Mutating a minibinder against a Bacillus C40 family peptidase

The target is a C40 family peptidase from Bacillus, with this sequence: MNHTVISAVANVWTAPDTPRPFDQTMLDQTVSIRKWLKSMTYDQRLGLCTDNVIQTQVLFGEEVLVTAEQDEWVSVVVPGQSSRKDKRGYPGWMKKNQLKNTNLTQSNHTVAVSKPTAFLYGDTGDKEIELSFLTALPLIGEEDGFFKVSTPFGDRLLRQTDAALVRNKKGTAEDIIQTGASFLGLPYLWGGISGFGFDCSGFMYSVFKANGYRIPRDAGDQAKTGKEVPLHDIGTGDLLFFAYEEGKGAIHHVGLSIGDGKMLHSPKTGKSIEIITLKDTGYEKELCAARRCFSE

The starting minibinder has this sequence: MDDLDWFINALENIMENLEEKKEDGTLTKEDIENAEENFKWLMDYFFKKYPDYDKKDPEYQEVVKKFKQLFKLLKKF

The two are predicted to dock like this:
């Protein structure tokens, strides 16, 4: 059954029992993602990964398929985030109160947030929800520097300076790099897929999606997508994959080639989105694959 | 036609990270060196892409101001 996300950003949890006492602000219908991120220590942020707490995130207005119900929880798959885990979409658990069993108003045009975040405004001009990059909503009108959009709570406004019409045109390698570079300095978040924080593969997924390309959610699946590129032929815009055991083990990381031996990536808990030179780093020995997922 | 806002955002994020790590005592030499590399990349990219941009444009001036602010911050370390 189709459900629409009604929180600005919602976690897709590993199981109903994986949220921790201090995760409560991400379990309500109205989430406080900035408060959640600010309240966590380094160890608590790292625990999202090491204790297998969350799988991914979903954005306001995104469609999910409910596959089972357990009290206040639902099992879902996220069709927009492909994964080898489930052919229908990325699987996990969500709070039932963060979903609405409805579809948005149909429209021939879609608007997506183009800034790292953007406020949704009510008809009285009040700021309401702070939405993430790539939140996409049906366009129903324009007025005085605003897009009028359909939401699960009725019509709302987005500033035209903060959002753009989704177009059929695919971005170039330069467009992809520019999109990614606009997030320089944003702290890493395991499971993150929003302008509030990304993990390594969520960052690549989001940057490519913003430019009209669809790649899988997880790095291991991304490594099997697009055109294979020999490591001596790596070009600007190619995805670079890194594996344990000096490149022979499991893939654990992905980044974006930006030329001159440099990579743009969301690295790990405690660090932020950055550009690095690969030579003389641990990444150099772990580099195992490159993929071209954009059209030349 | 071009949107310079993303330079401002990136530079502000980098400065905020450095200041937060300094305040909580977690700032490392690696953090500073990486910020210097990212500063240089942004500066080279900006001036290569916009060599003839109107220097009187308020957004252009704001980007240059942010470059100067980050430069001054990095010199303190």
């Amino acid at each position: 059954m189709n459900h629409t996300v009604i929180s600005a950003v919602a976690n897709v949890w590993t199981a109903p029992d994986t949220p921790r006492p201090f995760d409560q602000t991400m379990l309500d219908q109205t989430v406080s993602i900035r408060k959640w991120l600010k309240s966590m220590t380094y160890d608590q942020r790292l625990g999202l990964c090491t204790d297998n707490v969350i799988q991914t995130q979903v954005l306001f207005g995104e469609e999910v398929l409910v596959t089972a119900e357990q009290d206040e929880w639902v099992s879902v798959v996220v069709p927009g985030q492909s994964s080898r885990k489930d052919k229908r979409g990325y699987p996990g658990w969500m709070k039932k109160n963060q979903l609405k069993n409805t579809n948005l108003t149909q429209s021939n045009h879609t608007v997506a947030v183009s800034k790292p975040t953007a406020f949704l405004y009510g008809d009285t001009g009040d700021k309401e929800i702070e939405l993430s990059f790539l939140t996409a909503l049906p366009l129903i009108g324009e007025e005085d520097g605003f897009f009028k959009v359909s939401t699960p709570f009725g019509d709302r406004l987005l500033r035209q300076t903060d959002a753009a019409l989704v177009r059929n045109k695919k971005g170039t390698a330069e467009d992809i790099i520019q999109t990614g570079a606009s997030f320089l300095g944003l702290p890493y978040l395991w499971g993150g897929i929003s302008g509030f924080g990304f993990d390594c593969s969520g960052f690549m997924y989001s940057v490519f999606k913003a430019n009209g390309y669809r790649i899988p959610r997880d790095a291991g699946d991304q490594a099997k997508t697009g055109k294979e590129v020999p490591l001596h032929d790596i070009g600007t815009g190619d995805l670079l994959f890194f594996a344990y055991e000096e490149g022979k083990g499991a893939i654990h990381h992905v980044g974006l080639s930006i030329g001159d031996g440099k990579m743009l990536h969301s690295p790990k808990t405690g660090k932020s989105i950055e550009i690095i030179t690969l030579k003389d780093t641990g990444y150099e020995k772990e580099l195992c694959a490159a993929r071209r997922c954009f059209s030349e | 036609m071009d949107d310079l806002d993303w330079f401002i955002n990136a530079l502000e994020n980098i400065m905020e990270n450095l200041e937060e790590k300094k305040e909580d005592g977690t700032l490392t030499k690696e953090d500073i060196e990486n910020a210097e590399e990212n500063f240089k990349w942004l500066m080279d990219y900006f001036f290569k892409k916009y060599p003839d941009y109107d220097k009187k444009d308020p957004e252009y001036q704001e980007v240059v101001k942010k470059f100067k602010q980050l430069f001054k911050l990095l010199k303190k370390f």

All structures and effects described here are computational predictions for the binding interface, and none has been measured.

The first design combines A10M and K49S, and its predicted affinity is far lower than that of the starting sequence, which remains the template for further mutations. In the template, Ala10 on the binder's first helix rests against target Leu184, while Lys49 on the second helix forms a salt bridge with target Glu174 and a hydrogen bond with Gln178. Methionine may crowd the first site, and serine lacks the reach and charge for the second. The mutant cannot be placed reliably on the target, however, so neither idea can be checked.

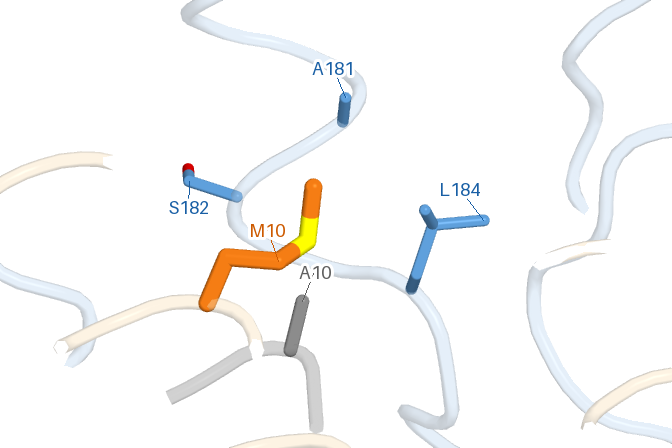
Position 10 in A10M, with the old side chain in gray, the new one in orange, and target Ala181, Ser182 and Leu184 in blue. The close-ups each come from a single predicted structure, whose polar contacts are dashed; the text follows the consensus of the predictions, so the two can differ.

With D3T, predicted affinity is essentially unchanged, and the template stays. The binder's Asp3 lies in a loop and pairs with target Lys115, whereas threonine makes no lasting contact. That salt bridge seems dispensable, perhaps because the binder's Asp5 engages the same lysine.

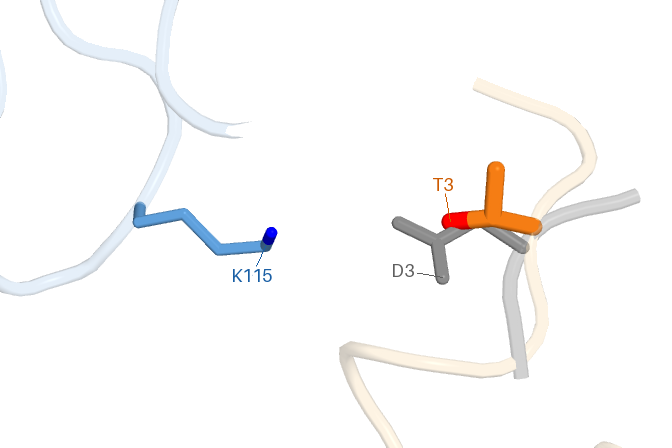
D3T beside target Lys115.

L42W performs on a par with the template in silico and is not kept. Leu42, on the binder's second helix, touches target Leu184, and tryptophan extends that contact to Ala181 and Ser182. Meanwhile, the binder's Trp6 leaves target Gln178 and Ala181 for Ser114 and Lys115. The larger ring appears to take over surface that a neighbor already covered, with no net gain.

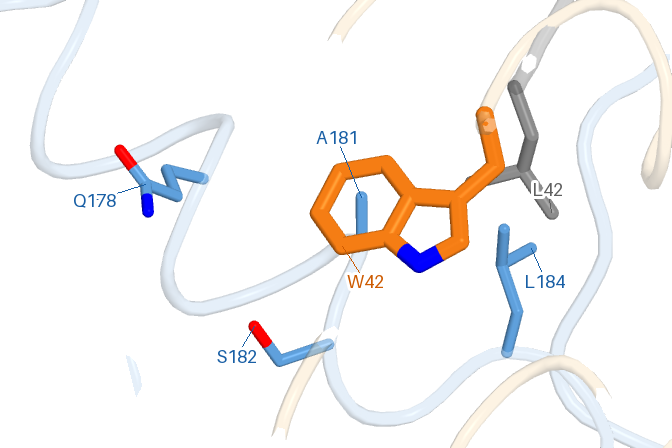
L42W with target Gln178, Ala181, Ser182 and Leu184.

The design carrying A10G and K21R underperforms the template in silico and is dropped. The binder's Arg21 keeps the hydrogen bond that lysine made to the backbone of target Gly270. Gly10, though, only grazes target Ala181, Ser182 and Leu184, giving up alanine's firmer contact with the leucine. Glycine also tends to destabilize helices, which makes it the likelier cause, although the two mutations are not tested separately.

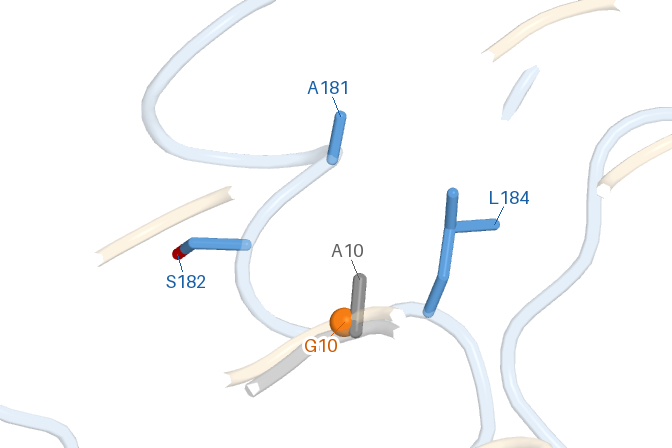
A10G near target Ala181, Ser182 and Leu184.

Pairing Y45Q with K49A lowers predicted affinity, so the template is retained. On the binder's second helix, Tyr45 hydrogen bonds to target Glu174, and Lys49 reaches both Glu174 and Gln178. Neither replacement holds on to the target. Together, these long polar side chains probably anchor this end of the helix, though their individual shares are unknown.

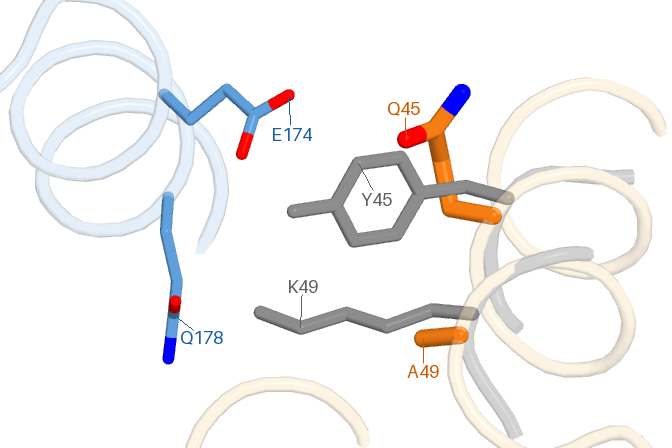
Y45Q and K49A opposite target Glu174 and Gln178.

N13F outperforms the starting sequence in silico and becomes the new template. Asn13, on the binder's first helix, hydrogen bonds to the backbone of target Leu184 and touches Gly185. Phenylalanine gives up that bond but lies against target Pro116, Phe183, Gly185 and Leu186, a largely nonpolar patch. Nearby, the binder's Asn9 gains contact with target Pro116, and Ala10 forms a backbone hydrogen bond with target Ser182. Burying this patch appears to outweigh the lost hydrogen bonds, including those from the binder's Asn17 and Asn34 to the target backbone.

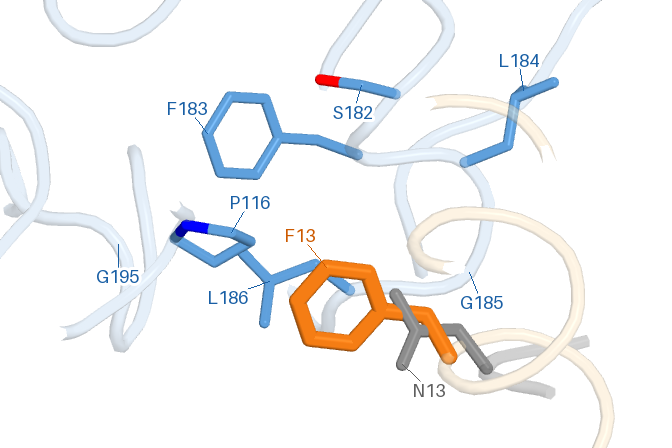
N13F among target Pro116, Phe183, Leu184, Gly185 and Leu186.

When F13M and L42Y are made together, predicted affinity falls sharply, and the N13F template stands. The binder's Met13 still touches target Gly185 and Leu186 but loses Pro116 and Phe183. Its Tyr42 keeps target Leu184 and adds Ala181, while its Trp6 loses Ala181 and its Asp5 loses the salt bridge to target Lys115. Poorer coverage of the nonpolar patch may contribute, as may a hydroxyl group introduced into nonpolar surroundings.

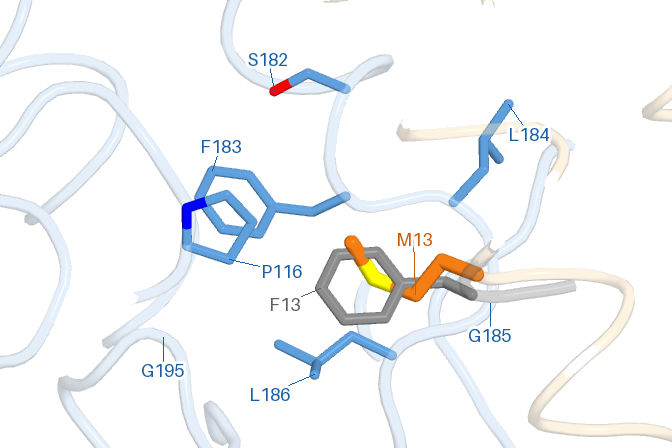
F13M with target Pro116, Phe183, Gly185 and Leu186.

F13M combined with L42I also underperforms by a wide margin in silico and is discarded. Here the binder's Met13 reaches target Pro116, Phe183 and Leu186, and Ile42 touches target Leu184 as leucine did. Hydrogen bonds from the binder's Ala10 and Lys21 to the target backbone disappear, while one from Asn17 returns. These shifts do not readily explain so large a drop. Methionine is common to both designs, and its flexibility may be costly, but each also changes position 42.

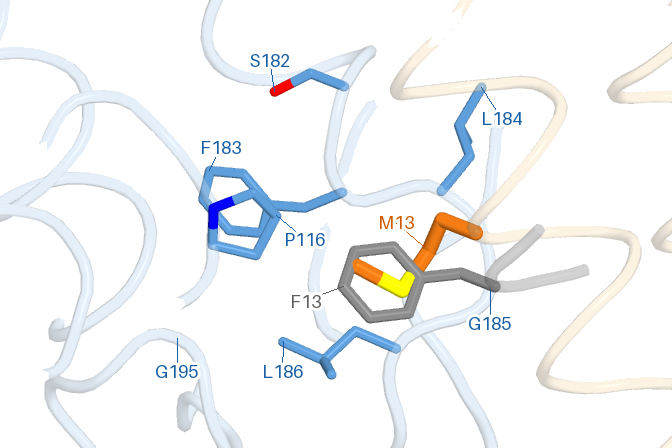
F13M in the design with L42I, near target Pro116, Phe183 and Leu186.

For N38K, predicted affinity is much lower, leaving the template in place. Asn38, on the binder's second helix, touches target Leu184 and hydrogen bonds to the backbone of Ile275. Lysine keeps the Leu184 contact and loses the backbone bond, reaching target Glu274 and bonding to Ser272 instead. The binder's Asn17 loses its own bond to that serine. A long, charged side chain probably fits poorly here and disturbs its neighbor.

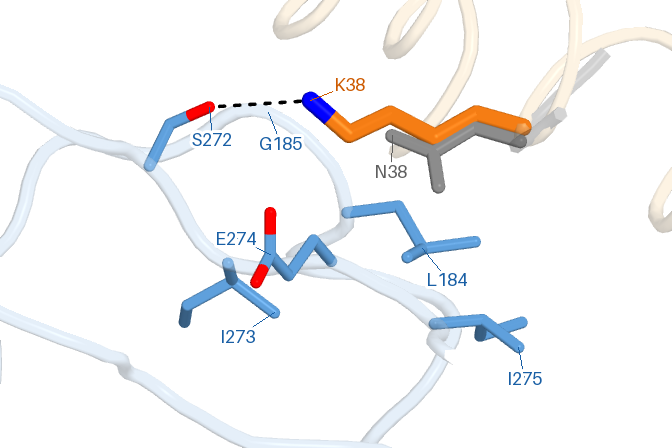
N38K with target Leu184, Ser272, Glu274 and Ile275.

The double mutation N17D and N34S raises predicted affinity, and both changes join N13F in the template. Asp17, on the binder's first helix, hydrogen bonds to target Ser272, and Ser34, on the second, bonds to target Glu274, just as the asparagines did. With the partners unchanged, the contacts do not explain the gain. A charged aspartate may accept a stronger hydrogen bond, or the smaller serine may fit more easily, but neither mutation can be credited alone.

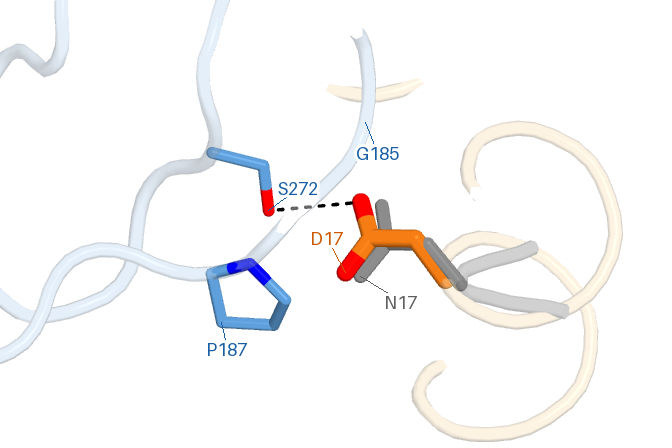
N17D near target Gly185, Pro187 and Ser272.

D17E makes no appreciable difference in silico, so Asp17 is kept. The binder's glutamate is longer by one methylene group but still hydrogen bonds to target Ser272. The site seems to accommodate an acidic side chain of either length.

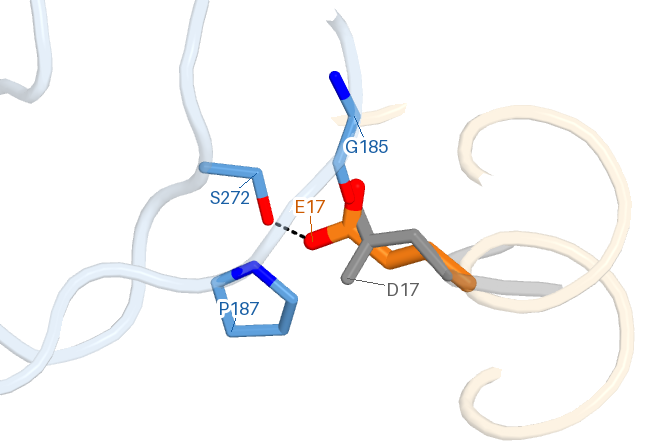
D17E near target Gly185, Pro187 and Ser272.

Predicted affinity is lower with W6M and N38T, and neither is carried forward. The binder's Met6 touches target Gln178, Ala181 and Ser182, as tryptophan did, and its Thr38 preserves both the contact with target Leu184 and the bond to the Ile275 backbone. The binder's Ala10, however, shifts from target Ser182 to Leu184 and loses its backbone hydrogen bond. Methionine may cover the target helix less fully than a broad ring, or branched threonine may suit the binder helix less well. This design cannot distinguish the two.

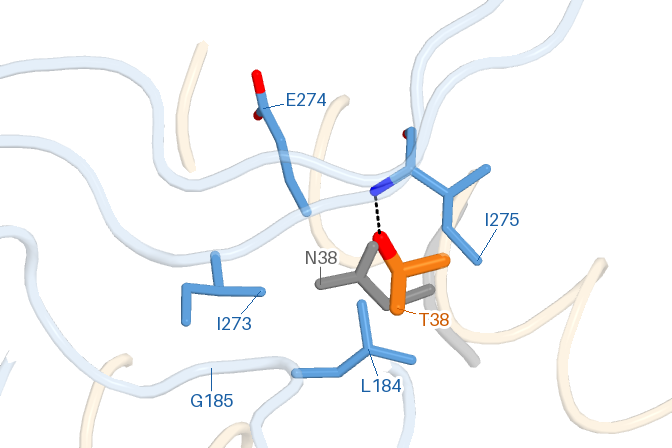
N38T with target Leu184, Glu274 and Ile275.

F13L roughly matches the template in silico, and phenylalanine stays. The binder's Leu13 loses target Pro116 but retains Phe183, Gly185 and Leu186, while its Asp17 gains contact with target Gly185 and its Lys21 bonds to target Ser272. An aromatic ring therefore seems unnecessary at this patch. Since leucine is tolerated without reaching Pro116, losing that contact is unlikely by itself to explain the earlier result with F13M and L42Y.

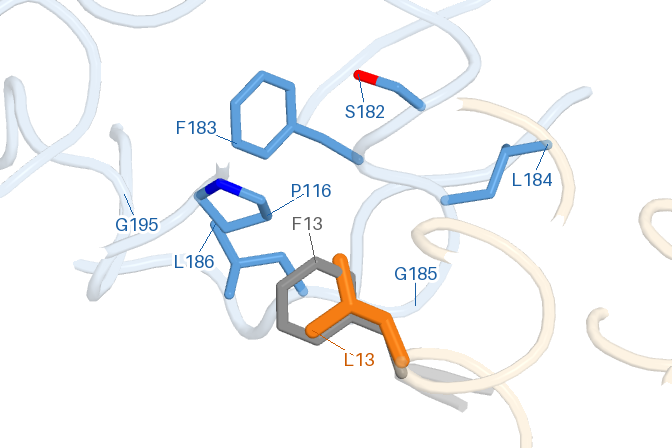
F13L among target Pro116, Phe183, Gly185 and Leu186.

Introducing D5E and E37A leaves predicted affinity about level, and the template is unchanged. The binder's Glu5 maintains the salt bridge with target Lys115. Its Glu37 formed a salt bridge with target Lys262 in the starting design, but in this template it only brushes Lys262 and Ile275. Alanine, which still skims Ile275, apparently has little to lose.

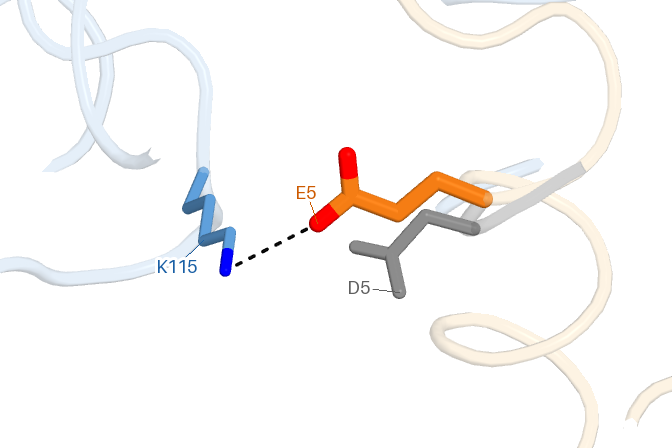
D5E beside target Lys115.

N38A neither outperforms nor underperforms in silico, so Asn38 remains. The binder's alanine keeps the contact with target Leu184 but cannot hydrogen bond to the Ile275 backbone. That bond thus looks expendable, or is offset by alanine's preference for helices. This suggests that N38K suffers more from added length and charge than from the missing bond.

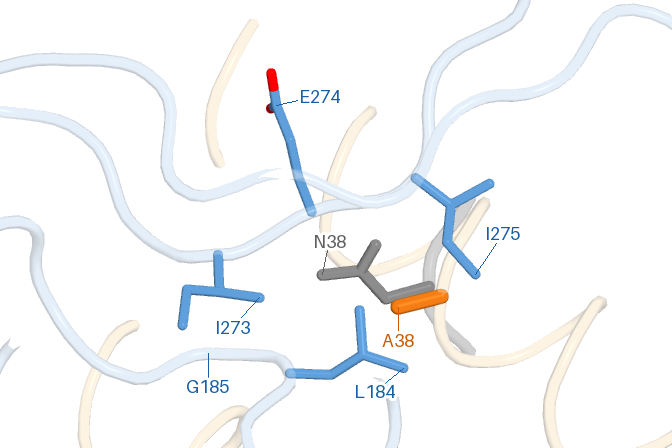
N38A with target Leu184, Glu274 and Ile275.

With E30Y, predicted affinity again holds steady, and the mutation is not adopted. Glu30, on the binder's second helix, lies along target Lys271 and forms a salt bridge with it. Tyrosine keeps the contact without the charge pairing, and also touches and hydrogen bonds to target Glu274. The two sets of interactions appear to be worth about the same.

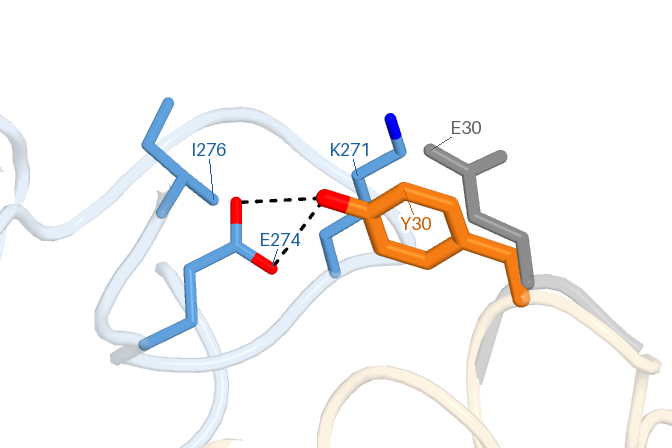
E30Y with target Lys271, Glu274 and Ile276.

The best design overall carries N13F, N17D and N34S. It outperforms the starting minibinder in silico, and its interface is predicted with confidence. Its sequence is: MDDLDWFINALEFIMEDLEEKKEDGTLTKEDIESAEENFKWLMDYFFKKYPDYDKKDPEYQEVVKKFKQLFKLLKKF

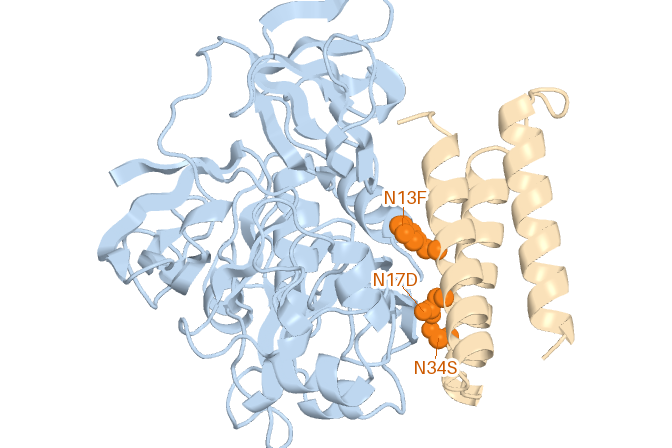
The final complex, with the target in pale blue, the binder in pale orange, and the side chains that differ from the start as orange spheres.

Against this target, the predictions favor a nonpolar center bordered by polar contacts. The clearest preference is at binder position 13, where phenylalanine covers target Pro116, Phe183, Gly185 and Leu186, and leucine does about as well. The binder's Ile14, Asn38 and Leu42 gather around target Leu184, and its Trp6 and Ala10 lie against the target helix at Ser182. The binder's Trp41 contacts target Ile177, Ala181, Ile258 and Ile275, although it is never varied.

Around that center, the predictions favor keeping the binder's Tyr45 and Lys49 opposite target Glu174 and Gln178. They also favor an acidic residue at position 17, facing target Ser272, together with serine at position 34, facing target Glu274. Position 38 is best kept compact, as asparagine or alanine. Binder positions 3, 5, 30 and 37 tolerate the substitutions tried, and position 42 accepts tryptophan without benefit.

The clearest change to avoid is lysine at binder position 38. Methionine at 6, 10 or 13, glycine at 10, threonine at 38, tyrosine or isoleucine at 42, and shortening Tyr45 or Lys49 also warrant caution, though each appears only in double mutants with lower predicted affinity.